The binder covers a mostly greasy patch on the target, where tyrosine, proline and phenylalanine side chains sit in loops, with an acidic and polar edge on one side and a basic helix end on the other. The target is a response regulator receiver domain protein from Prevotellaceae, and the sequence here may be only one domain of it. The binder is a nanobody. Every structure and every outcome below is computed by a prediction model; nothing has been measured in a lab.

Target sequence: MKRNGGKLLFYTNTVDFRLVQIRDICVFLYDHEARVWTVIAAGCDRPLRLKRNVTKETLLKIDDSFVQVSQKHIININYLLEVRDNVCRFYPPFDKIDNVTVGRFFRRKLISRYNSL

Starting binder: QVQLQESGGGLEQAGDSLRLSCAASGLTGDTLYDGWFRQAPGKEREFVAYINADGDSTYYTNSVKGRFTISRDNAKNTVYLQMNSLKPEDTAVYYCARLEVKRRGGLYQPTLYWGQGTQVTVSS

The two are predicted to dock like this:
Amino acid sequence: MKRNGGKLLFYTNTVDFRLVQIRDICVFLYDHEARVWTVIAAGCDRPLRLKRNVTKETLLKIDDSFVQVSQKHIININYLLEVRDNVCRFYPPFDKIDNVTVGRFFRRKLISRYNSL
Amino acid sequence: QVQLQESGGGLEQAGDSLRLSCAASGLTGDTLYDGWFRQAPGKEREFVAYINADGDSTYYTNSVKGRFTISRDNAKNTVYLQMNSLKPEDTAVYYCARLEVKRRGGLYQPTLYWGQGTQVTVSS
């Protein structure tokens, strides 16, 4: 039996928070201007900001389906449909995401998660 | 192989309600989510509703929020779409879909399965 993946708590301000199922998360995006990671997940109308002290290392340890594909992108490979012109394309409902790219350094590690034919 | 079969489509008047069902069989991996999509004549298939495998997270396209409700009965391996306050714009073939993930030796194999579709027609 597979683990449920649990929930993550995201603060929406200093006191309010939202719980998000790990399996509903599609991608983490690093915002260089704000110097924080953000997350896109099902059921969230807008990307959610994480606290400044959250690191990519912390995010990568949450679940084995989370894979770094560039300096600023960590994806959930369960949603990955294809990589075309270095851009990740995702299964619905995330199919409108078009700004997630695969860096050259990260490409082999991503490919190793699949059987090549 | 997962097989999905929709039912419950039909002809309705604007303002009426309709409930679609999607029965699934042939489990081959772990379900990530189930969803409903629709395709109107001459248009691309569009996302309507999402429910995760546990049923505790749902998500809807904006045009159906507040009117449509997705749900699941895991004992029957069935997903439902309750469609209230129907509008002529809801006229489409409705498809259910299931994203399953199979893991073999640490390798990931996602597959998106589709049903055959059921027609919903809403007259003004």
């Amino acid at each position: 039996m597979k683990r449920n993946g649990g929930k993550l708590l995201f603060y929406t301000n200093t006191v309010d928070f939202r719980l998000v199922q790990i399996r509903d998360i599609c991608v983490f995006l690093y915002d260089h201007e704000a110097r924080v990671w953000t997350v896109i997940a099902a059921g969230c109308d807008r990307p959610l900001r994480l606290k400044r002290n959250v690191t990519k290392e912390t995010l990568l340890k949450i679940d084995d389906s989370f894979v770094q594909v560039s300096q600023k992108h960590i994806i959930n490979i369960n949603y990955l449909l294809e990589v075309r012109d270095n851009v990740c394309r995702f299964y619905p409902p995330f199919d409108k995401i078009d700004n997630v790219t695969v860096g050259r350094f990260f490409r082999r590690k991503l490919i190793s998660r699949y059987n090549s034919l | 192989q997962v097989q999905l079969q929709e039912s419950g489509g039909g002809l309705e008047q604007a303002g009426d309600s309709l409930r679609l069902s999607c029965a699934a069989s042939g489990l081959t991996g772990d379900t990530l989510y189930d969803g409903w999509f629709r395709q109107a004549p001459g248009k691309e298939r569009e996302f309507v509703a999402y429910i995760n495998a546990d049923g505790d997270s749902t998500y809807y396209t904006n045009s159906v929020k507040g009117r449509f409700t997705i749900s699941r009965d895991n004992a029957k391996n069935t997903v439902y779409l309750q469609m209230n306050s129907l509008k002529p714009e809801d006229t489409a073939v409705y498809y259910c879909a299931r994203l399953e993930v199979k893991r073999r030796g640490g390798l990931y194999q996602p597959t998106l399965y589709w049903g055959q579709g059921t027609q919903v027609t809403v007259s003004s």

Numbering simply runs along each chain, not by an antibody scheme. In the starting pose, binder CDR1 and CDR2 cover target Tyr79, Pro92 and Pro93 and reach polar Gln21 and Asp24. CDR3 lies along target Asn78, Tyr91, Arg113 and Tyr114. Each variant is compared with the best design so far, which I'll call the reference.

### Tyr50 to Val, Arg103 to Asn

Entry: Tyr50 to Val plus Arg103 to Asn, binder against the target: a predicted regression from the reference, which stays as it is. In the reference, binder Tyr50 (CDR2) hydrogen-bonds to target Asp24 and Tyr79 and also lies against Ala42 and Pro93. Val50 keeps only Pro93. Binder Arg103 (CDR3) has a salt bridge with target Asp64, and Asn103 makes no lasting contact. The likely reason is lost polar and charged pairing, since valine can't hydrogen-bond through its side chain and asparagine carries no charge. The two changes can't be separated here.

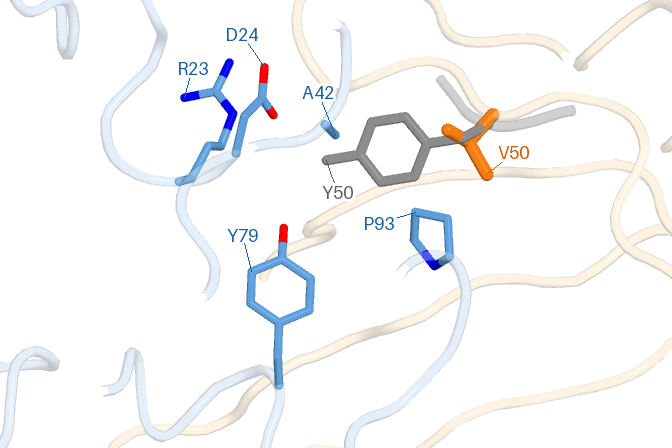
Close-up of Tyr50 to Val, with the old side chain gray, the new one orange and target residues blue, including Asp24, Tyr79 and Pro93. Throughout, dashed lines are the polar contacts of just the one model drawn; the description keeps to bonds found in a majority of the models.

### Tyr33 to Phe, Val101 to Phe, Tyr108 to Gly

Should these three changes be adopted, the target is predicted to be held much more weakly, so the reference stays. Before the changes, binder Tyr33 (CDR1) touches target Tyr79, Pro92 and Pro93, and its side chain hydrogen-bonds to the backbone of Pro92. Val101 (CDR3) rests on Asn78. Tyr108 (CDR3) reaches Asp64, Ser65, Ile77, Asn78 and Arg113, with a backbone pairing to Arg113 as well. The model can't place the variant reliably, so there are no new contacts worth interpreting. Glycine does remove the whole side chain at 108, but the blame can't be assigned to any one change.

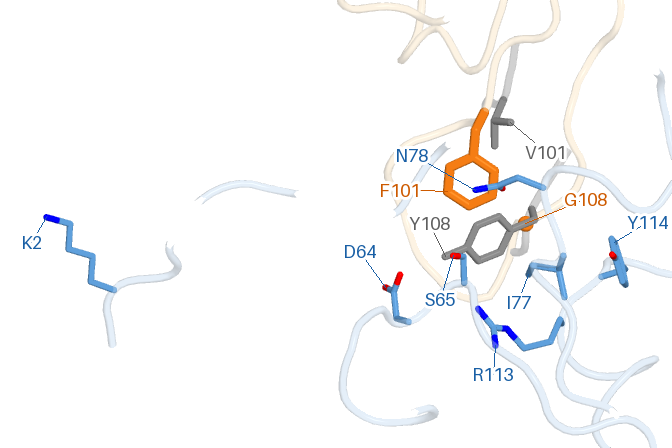
Close-up of Tyr108 to Gly and Val101 to Phe, with target residues including Asp64, Ile77, Asn78 and Arg113.

### Tyr108 to Val

Versus the reference, the Tyr108 to Val variant is probably the stronger binder by a large margin, and it becomes the new reference. This one is a single change, so the effect belongs to position 108. Tyr108 hydrogen-bonds to target Asp64 and touches Ser65, Ile77, Asn78 and Arg113. Val108 gives up most of that, keeping Ile77, adding Tyr114 and retaining the backbone pairing with Arg113. A contact tally alone doesn't explain a gain this large. One possible reason is that a small nonpolar side chain suits the space beside Ile77 better than a bulky phenol.

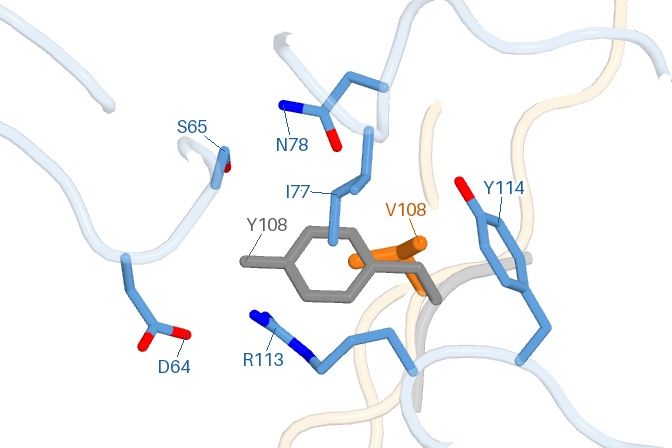
Close-up of Tyr108 to Val, with target residues including Asp64, Ile77, Arg113 and Tyr114.

### Tyr33 to Val, Tyr50 to Leu

Our calculations indicate that Tyr33 to Val with Tyr50 to Leu disfavors complex formation with the target, and the reference is kept. Val33 touches only target Pro93, losing Tyr79, Pro92 and the side-chain hydrogen bond to the Pro92 backbone. Leu50 rests on Pro92 and Pro93 but loses its hydrogen bonds to Asp24 and Tyr79. Nearby, binder Asp54 picks up a hydrogen bond to Gln21, while binder Asp56 loses its own and ends up close to Asp24, acid beside acid. The probable cause is that neither aliphatic side chain can replace the tyrosines' hydrogen bonds, though the pair doesn't show which loss matters more.

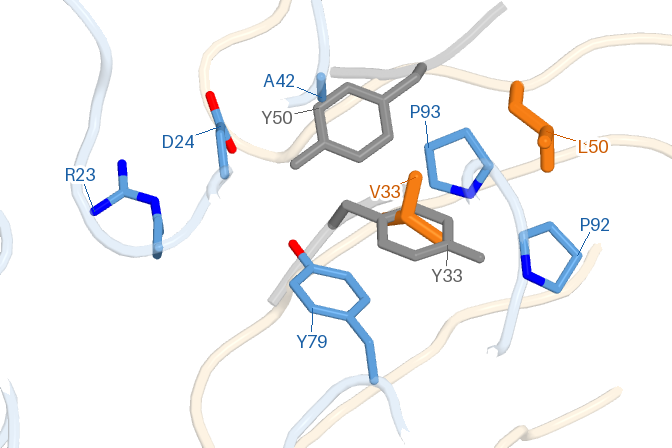
Close-up of Tyr50 to Leu and Tyr33 to Val, with target residues including Asp24, Tyr79, Pro92 and Pro93.

### Leu112 to Arg

Entry: Leu112 to Arg, binder against the target: a predicted regression from the reference, so this change is dropped. Leu112, late in CDR3, sits against target Tyr91 and Pro92. Arg112 still touches Tyr91 but loses Pro92. In CDR2, Tyr50 loses its packing against Asp24, and Asn52 loses touch with Arg23. A plausible reading is that a long, charged side chain is a poor substitute for leucine against a ring and a proline.

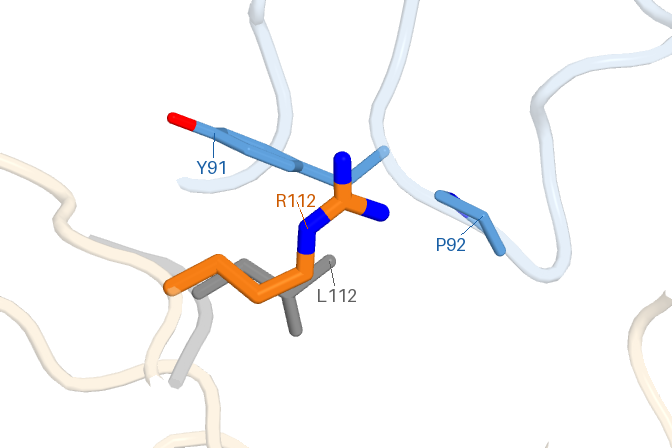
Close-up of Leu112 to Arg, with target residues Tyr91 and Pro92.

### Thr31 to Ile, Asp56 to Thr, Tyr59 to Trp

Should these three changes be adopted, the target is predicted to be held more tightly, and the variant becomes the new reference. Position 31 (CDR1) has no lasting target contact before or after. Thr56 (CDR2) keeps the hydrogen bond to target Gln21 that Asp56 makes, though with less packing. Tyr59 (CDR2) touches Ala42, Gly43 and Pro93; Trp59 keeps all three, adds Phe94 and hydrogen-bonds to Asp45. Binder Asn52 also swaps its contact with Arg23 for a hydrogen bond to Gln21. The larger aromatic at 59 shows the clearest contact gain, but with three changes at once it can't yet take the credit.

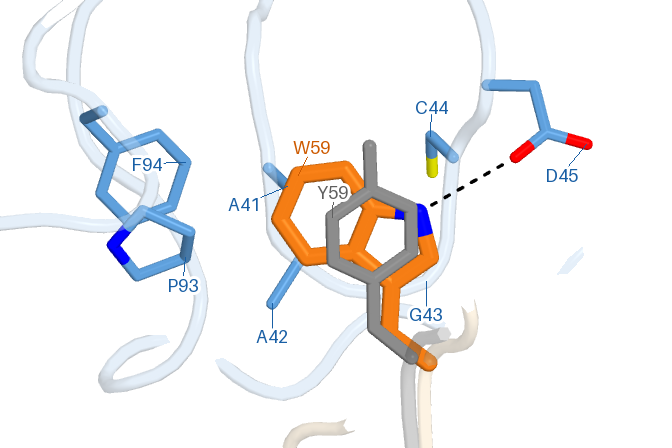
Close-up of Tyr59 to Trp, with target residues including Ala42, Gly43, Asp45, Pro93 and Phe94.

### Gly29 to Tyr, Lys102 to Pro

Versus the reference, the Gly29 to Tyr and Lys102 to Pro variant is probably an equally good binder, within what the model can distinguish, so the reference isn't replaced. Neither position, 29 in CDR1 or 102 in CDR3, has a lasting target contact before or after. The shifts are elsewhere: binder Asp30 gains a salt bridge with target Arg23, while Asn52 loses its hydrogen bond to Gln21 and Pro110 loses its contact with Asn78. Gains and losses may simply offset each other.

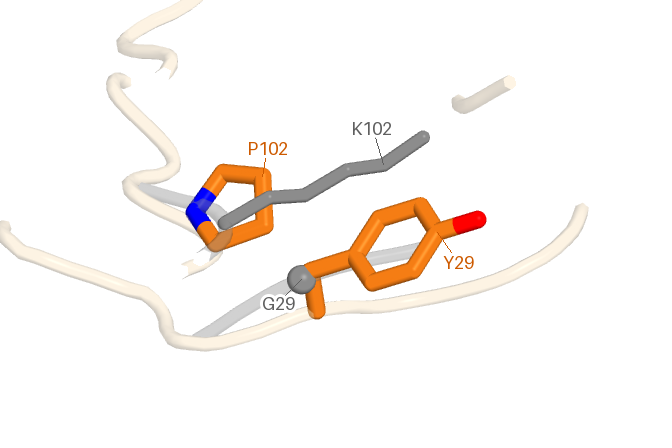
Close-up of Lys102 to Pro and Gly29 to Tyr, where no target residue is close enough to be drawn.

### Val101 to Pro, Val108 to Leu

Our calculations indicate that Val101 to Pro with Val108 to Leu disfavors complex formation with the target, and the reference stays. Pro101 still touches target Asn78, as Val101 does. Leu108 is the bigger shift: it loses Ile77, Tyr114 and the backbone pairing with Arg113. Gly106 and Leu107 also lose their contacts with Arg113. New bonds from Lys102 to Asn78 and Arg113, and a salt bridge from Asp30 to Arg23, don't make up for it. Leucine may be too large for the spot valine occupies, but Pro101 could be contributing.

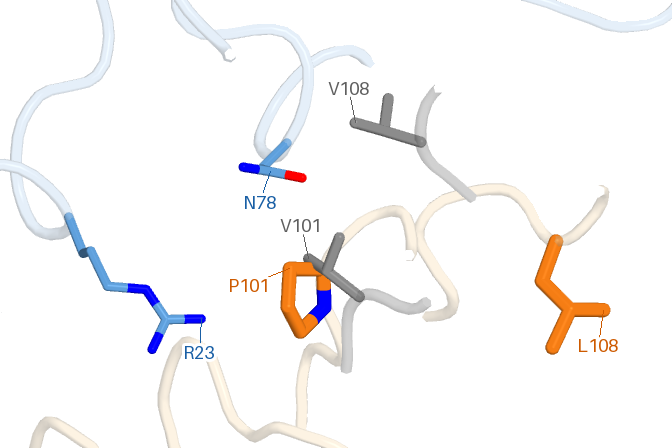
Close-up of Val108 to Leu and Val101 to Pro, the old binder laid onto the new pose, with target residues Arg23 and Asn78.

### Lys102 to Pro

Entry: Lys102 to Pro on its own, binder against the target: a predicted regression from the reference, which is retained. Neither Lys102 nor Pro102 has a lasting contact with the target. The only listed loss is between neighboring Val108 and target Tyr114. Proline restricts the backbone, so it may disturb how this loop presents Val108, but the contacts give only thin support for that.

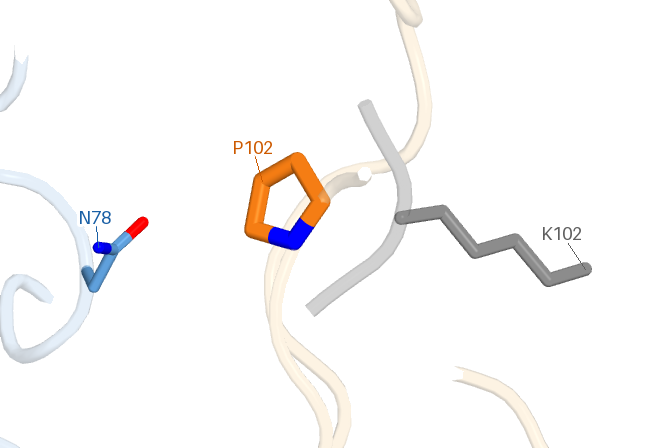
Close-up of Lys102 to Pro, with target residue Asn78.

### Asn52 to Leu, Gly106 to Tyr

Should Asn52 to Leu and Gly106 to Tyr be adopted, the target is predicted to be held much more weakly, so the reference stands. Asn52 (CDR2) hydrogen-bonds to target Gln21; Leu52 touches Ala42 instead. Tyr106 (CDR3) keeps the backbone hydrogen bond to Arg113 that Gly106 makes and adds contact with Ser112 and Arg113. Even a regained salt bridge from Arg103 to Asp64 doesn't rescue it. Tyr50 loses its hydrogen bond to Tyr79 and its packing on Asp24, and Leu112 loses Pro92. One likely factor is that bulky Tyr106 shifts the binder away from those contacts, though Leu52 also loses a polar partner.

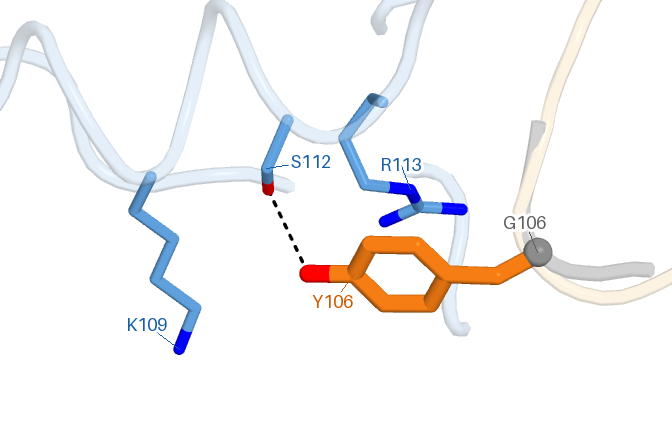
Close-up of Gly106 to Tyr, with target residues Lys109, Ser112 and Arg113.

### Leu32 to Ile, Tyr33 to Met, Pro110 to Val

Versus the reference, the variant with these three changes is probably the weaker binder, and none of them is carried forward. Ile32 (CDR1) holds the same target neighbors as Leu32, Asn78 and Tyr79. Met33 only grazes Pro92 and Pro93, where Tyr33 also covers Tyr79 and hydrogen-bonds to the Pro92 backbone. Val110 (CDR3) still touches Asn78 and Tyr91 but loses the backbone hydrogen bond to Tyr91. Methionine has neither an aromatic ring nor a hydroxyl, which probably hurts, but the loss at 110 is mixed in.

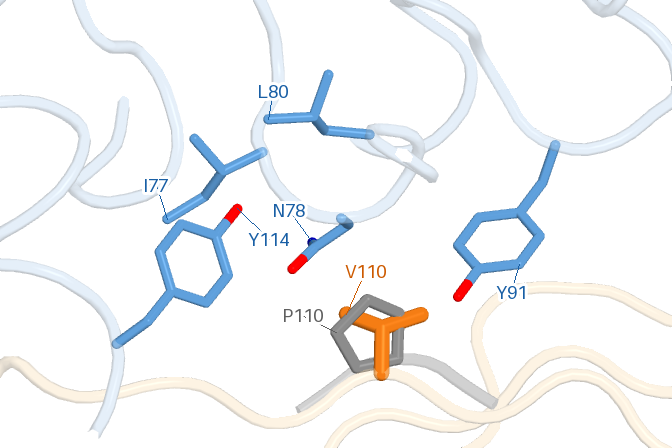
Close-up of Pro110 to Val, with target residues including Asn78, Leu80 and Tyr91.

### Trp59 to Tyr

Our calculations indicate that Trp59 to Tyr disfavors complex formation with the target, so Trp59 remains in the reference. This variant reverses one of the three earlier CDR2 and CDR1 changes by itself. Tyr59 touches only target Gly43, losing Ala42, Pro93, Phe94 and the hydrogen bond to Asp45. Asn52 also loses its hydrogen bond to Gln21. The broader aromatic surface of tryptophan is the probable advantage, and here the effect is isolated to position 59.

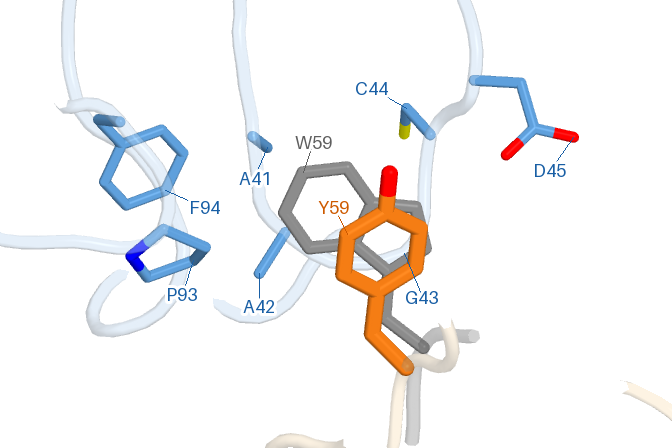
Close-up of Trp59 to Tyr, with target residues including Ala42, Gly43, Asp45, Pro93 and Phe94.

### Thr56 to Arg

Entry: Thr56 to Arg, binder against the target: no clear predicted change from the reference, which therefore stays. Thr56 hydrogen-bonds to target Gln21, while Arg56 makes only slight contact with it. Neighboring CDR2 residues take up the slack: Asp54 now hydrogen-bonds to Gln21, and Asn52 hydrogen-bonds to Asp24 and touches Arg23. That redistribution may be why the swap comes out even.

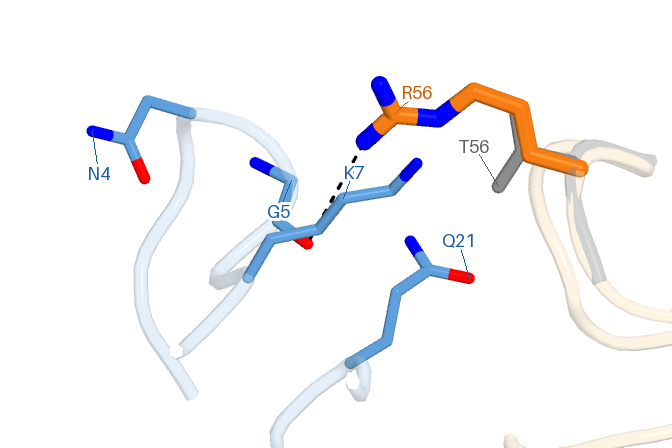
Close-up of Thr56 to Arg, with target residues Asn4, Gly5, Lys7 and Gln21.

### Gly29 to Tyr, Glu100 to Asp

Should Gly29 to Tyr and Glu100 to Asp be adopted, the target is predicted to be held more tightly, and this variant becomes the new reference. Neither changed residue has a lasting target contact, before or after. Nearby in CDR1, Asp30 gains a salt bridge with target Arg23, and the backbone of Ile31 hydrogen-bonds to it too. Against that, binder Arg103 now sits near Arg23, two positive charges together. The Asp30 salt bridge may help, but it also appears in variants that don't improve, so it isn't a full explanation.

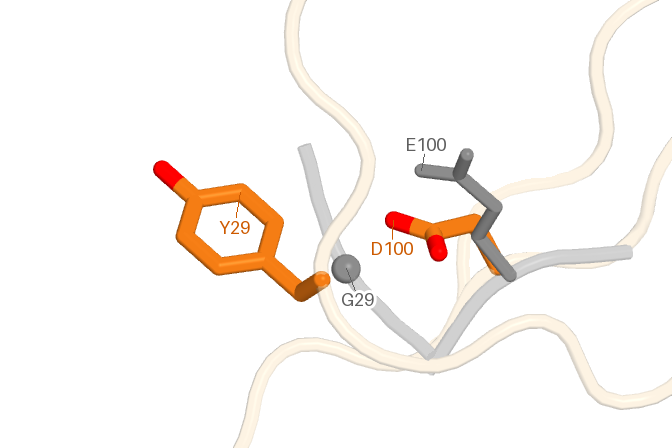
Close-up of Gly29 to Tyr and Glu100 to Asp, where no target residue is close enough to be drawn.

### Leu32 to Phe, Gly106 to Ala, Pro110 to Lys

Versus the reference, the variant with these three changes is probably a much weaker binder, and the reference is unchanged. In the reference, Leu32 touches target Arg23, Asn78 and Tyr79. Gly106 makes a backbone hydrogen bond to Arg113. Pro110 covers Asn78 and Tyr91 and makes a backbone hydrogen bond to Tyr91. The variant has no dependable predicted pose, so its contacts can't tell us which change does the damage.

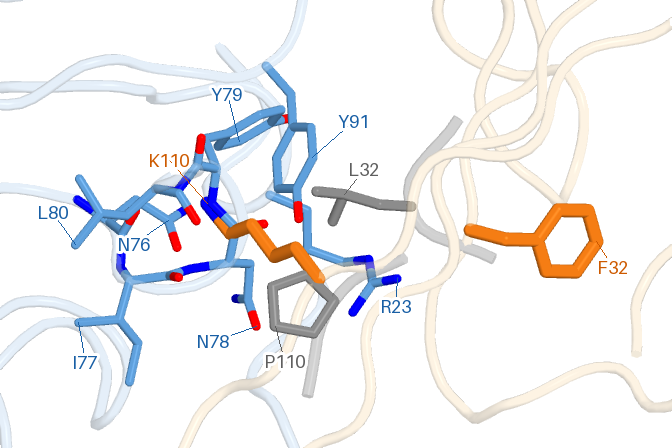
Close-up of Pro110 to Lys and Leu32 to Phe, the variant laid onto the earlier design's pose, with target residues including Arg23, Asn78, Tyr79 and Tyr91.

### Where the design ends up

The overall best is the Gly29 to Tyr and Glu100 to Asp variant, which also carries Val108, Ile31, Thr56 and Trp59. It is predicted to be far better than the starting binder, with a confidently modelled interface.

Final binder: QVQLQESGGGLEQAGDSLRLSCAASGLTYDILYDGWFRQAPGKEREFVAYINADGTSTWYTNSVKGRFTISRDNAKNTVYLQMNSLKPEDTAVYYCARLDVKRRGGLVQPTLYWGQGTQVTVSS

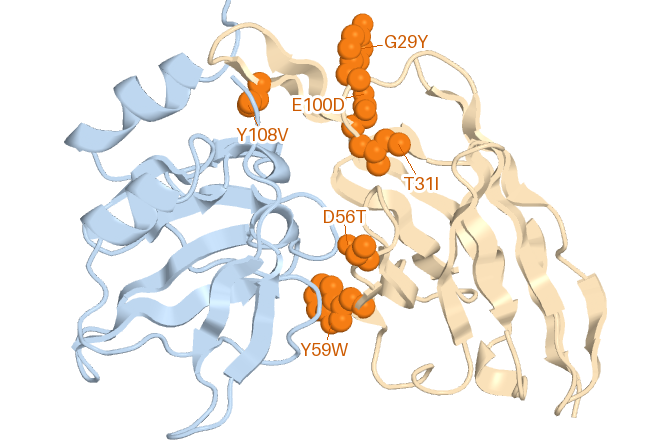
The whole final complex, target pale blue and binder pale orange, with side chains that differ from the start shown as orange spheres.

### What this target wants from a binder

The predictions favor a small, nonpolar side chain at binder 108, beside target Ile77 and Tyr114. Valine clearly beats tyrosine there; leucine and glycine appear only in losing combinations. They also favor a broad aromatic at 59, where tryptophan covers Ala42, Gly43, Pro93 and Phe94 and reaches Asp45.

Tyrosine looks like the safe choice at 33 and 50, since it combines a ring for the prolines with hydrogen bonds to the Pro92 backbone, Asp24 and Tyr79. Every replacement tried loses, though always alongside another change. At 112, the predictions favor leucine over arginine against Tyr91 and Pro92.

Position 56 is forgiving: threonine and arginine come out about even. Position 102 shows that a residue without target contact can still matter, because proline alone is predicted to hurt. Tyr29 and Asp100 help as a pair, with their separate shares unknown. Bulk at 106 and replacements for Pro110 are best treated with caution, as they occur only in losing combinations. In short, the predictions favor aromatic and compact nonpolar side chains over the greasy patch, polar partners for Gln21 and Asp24, and no charge pushed against Tyr91 and Pro92.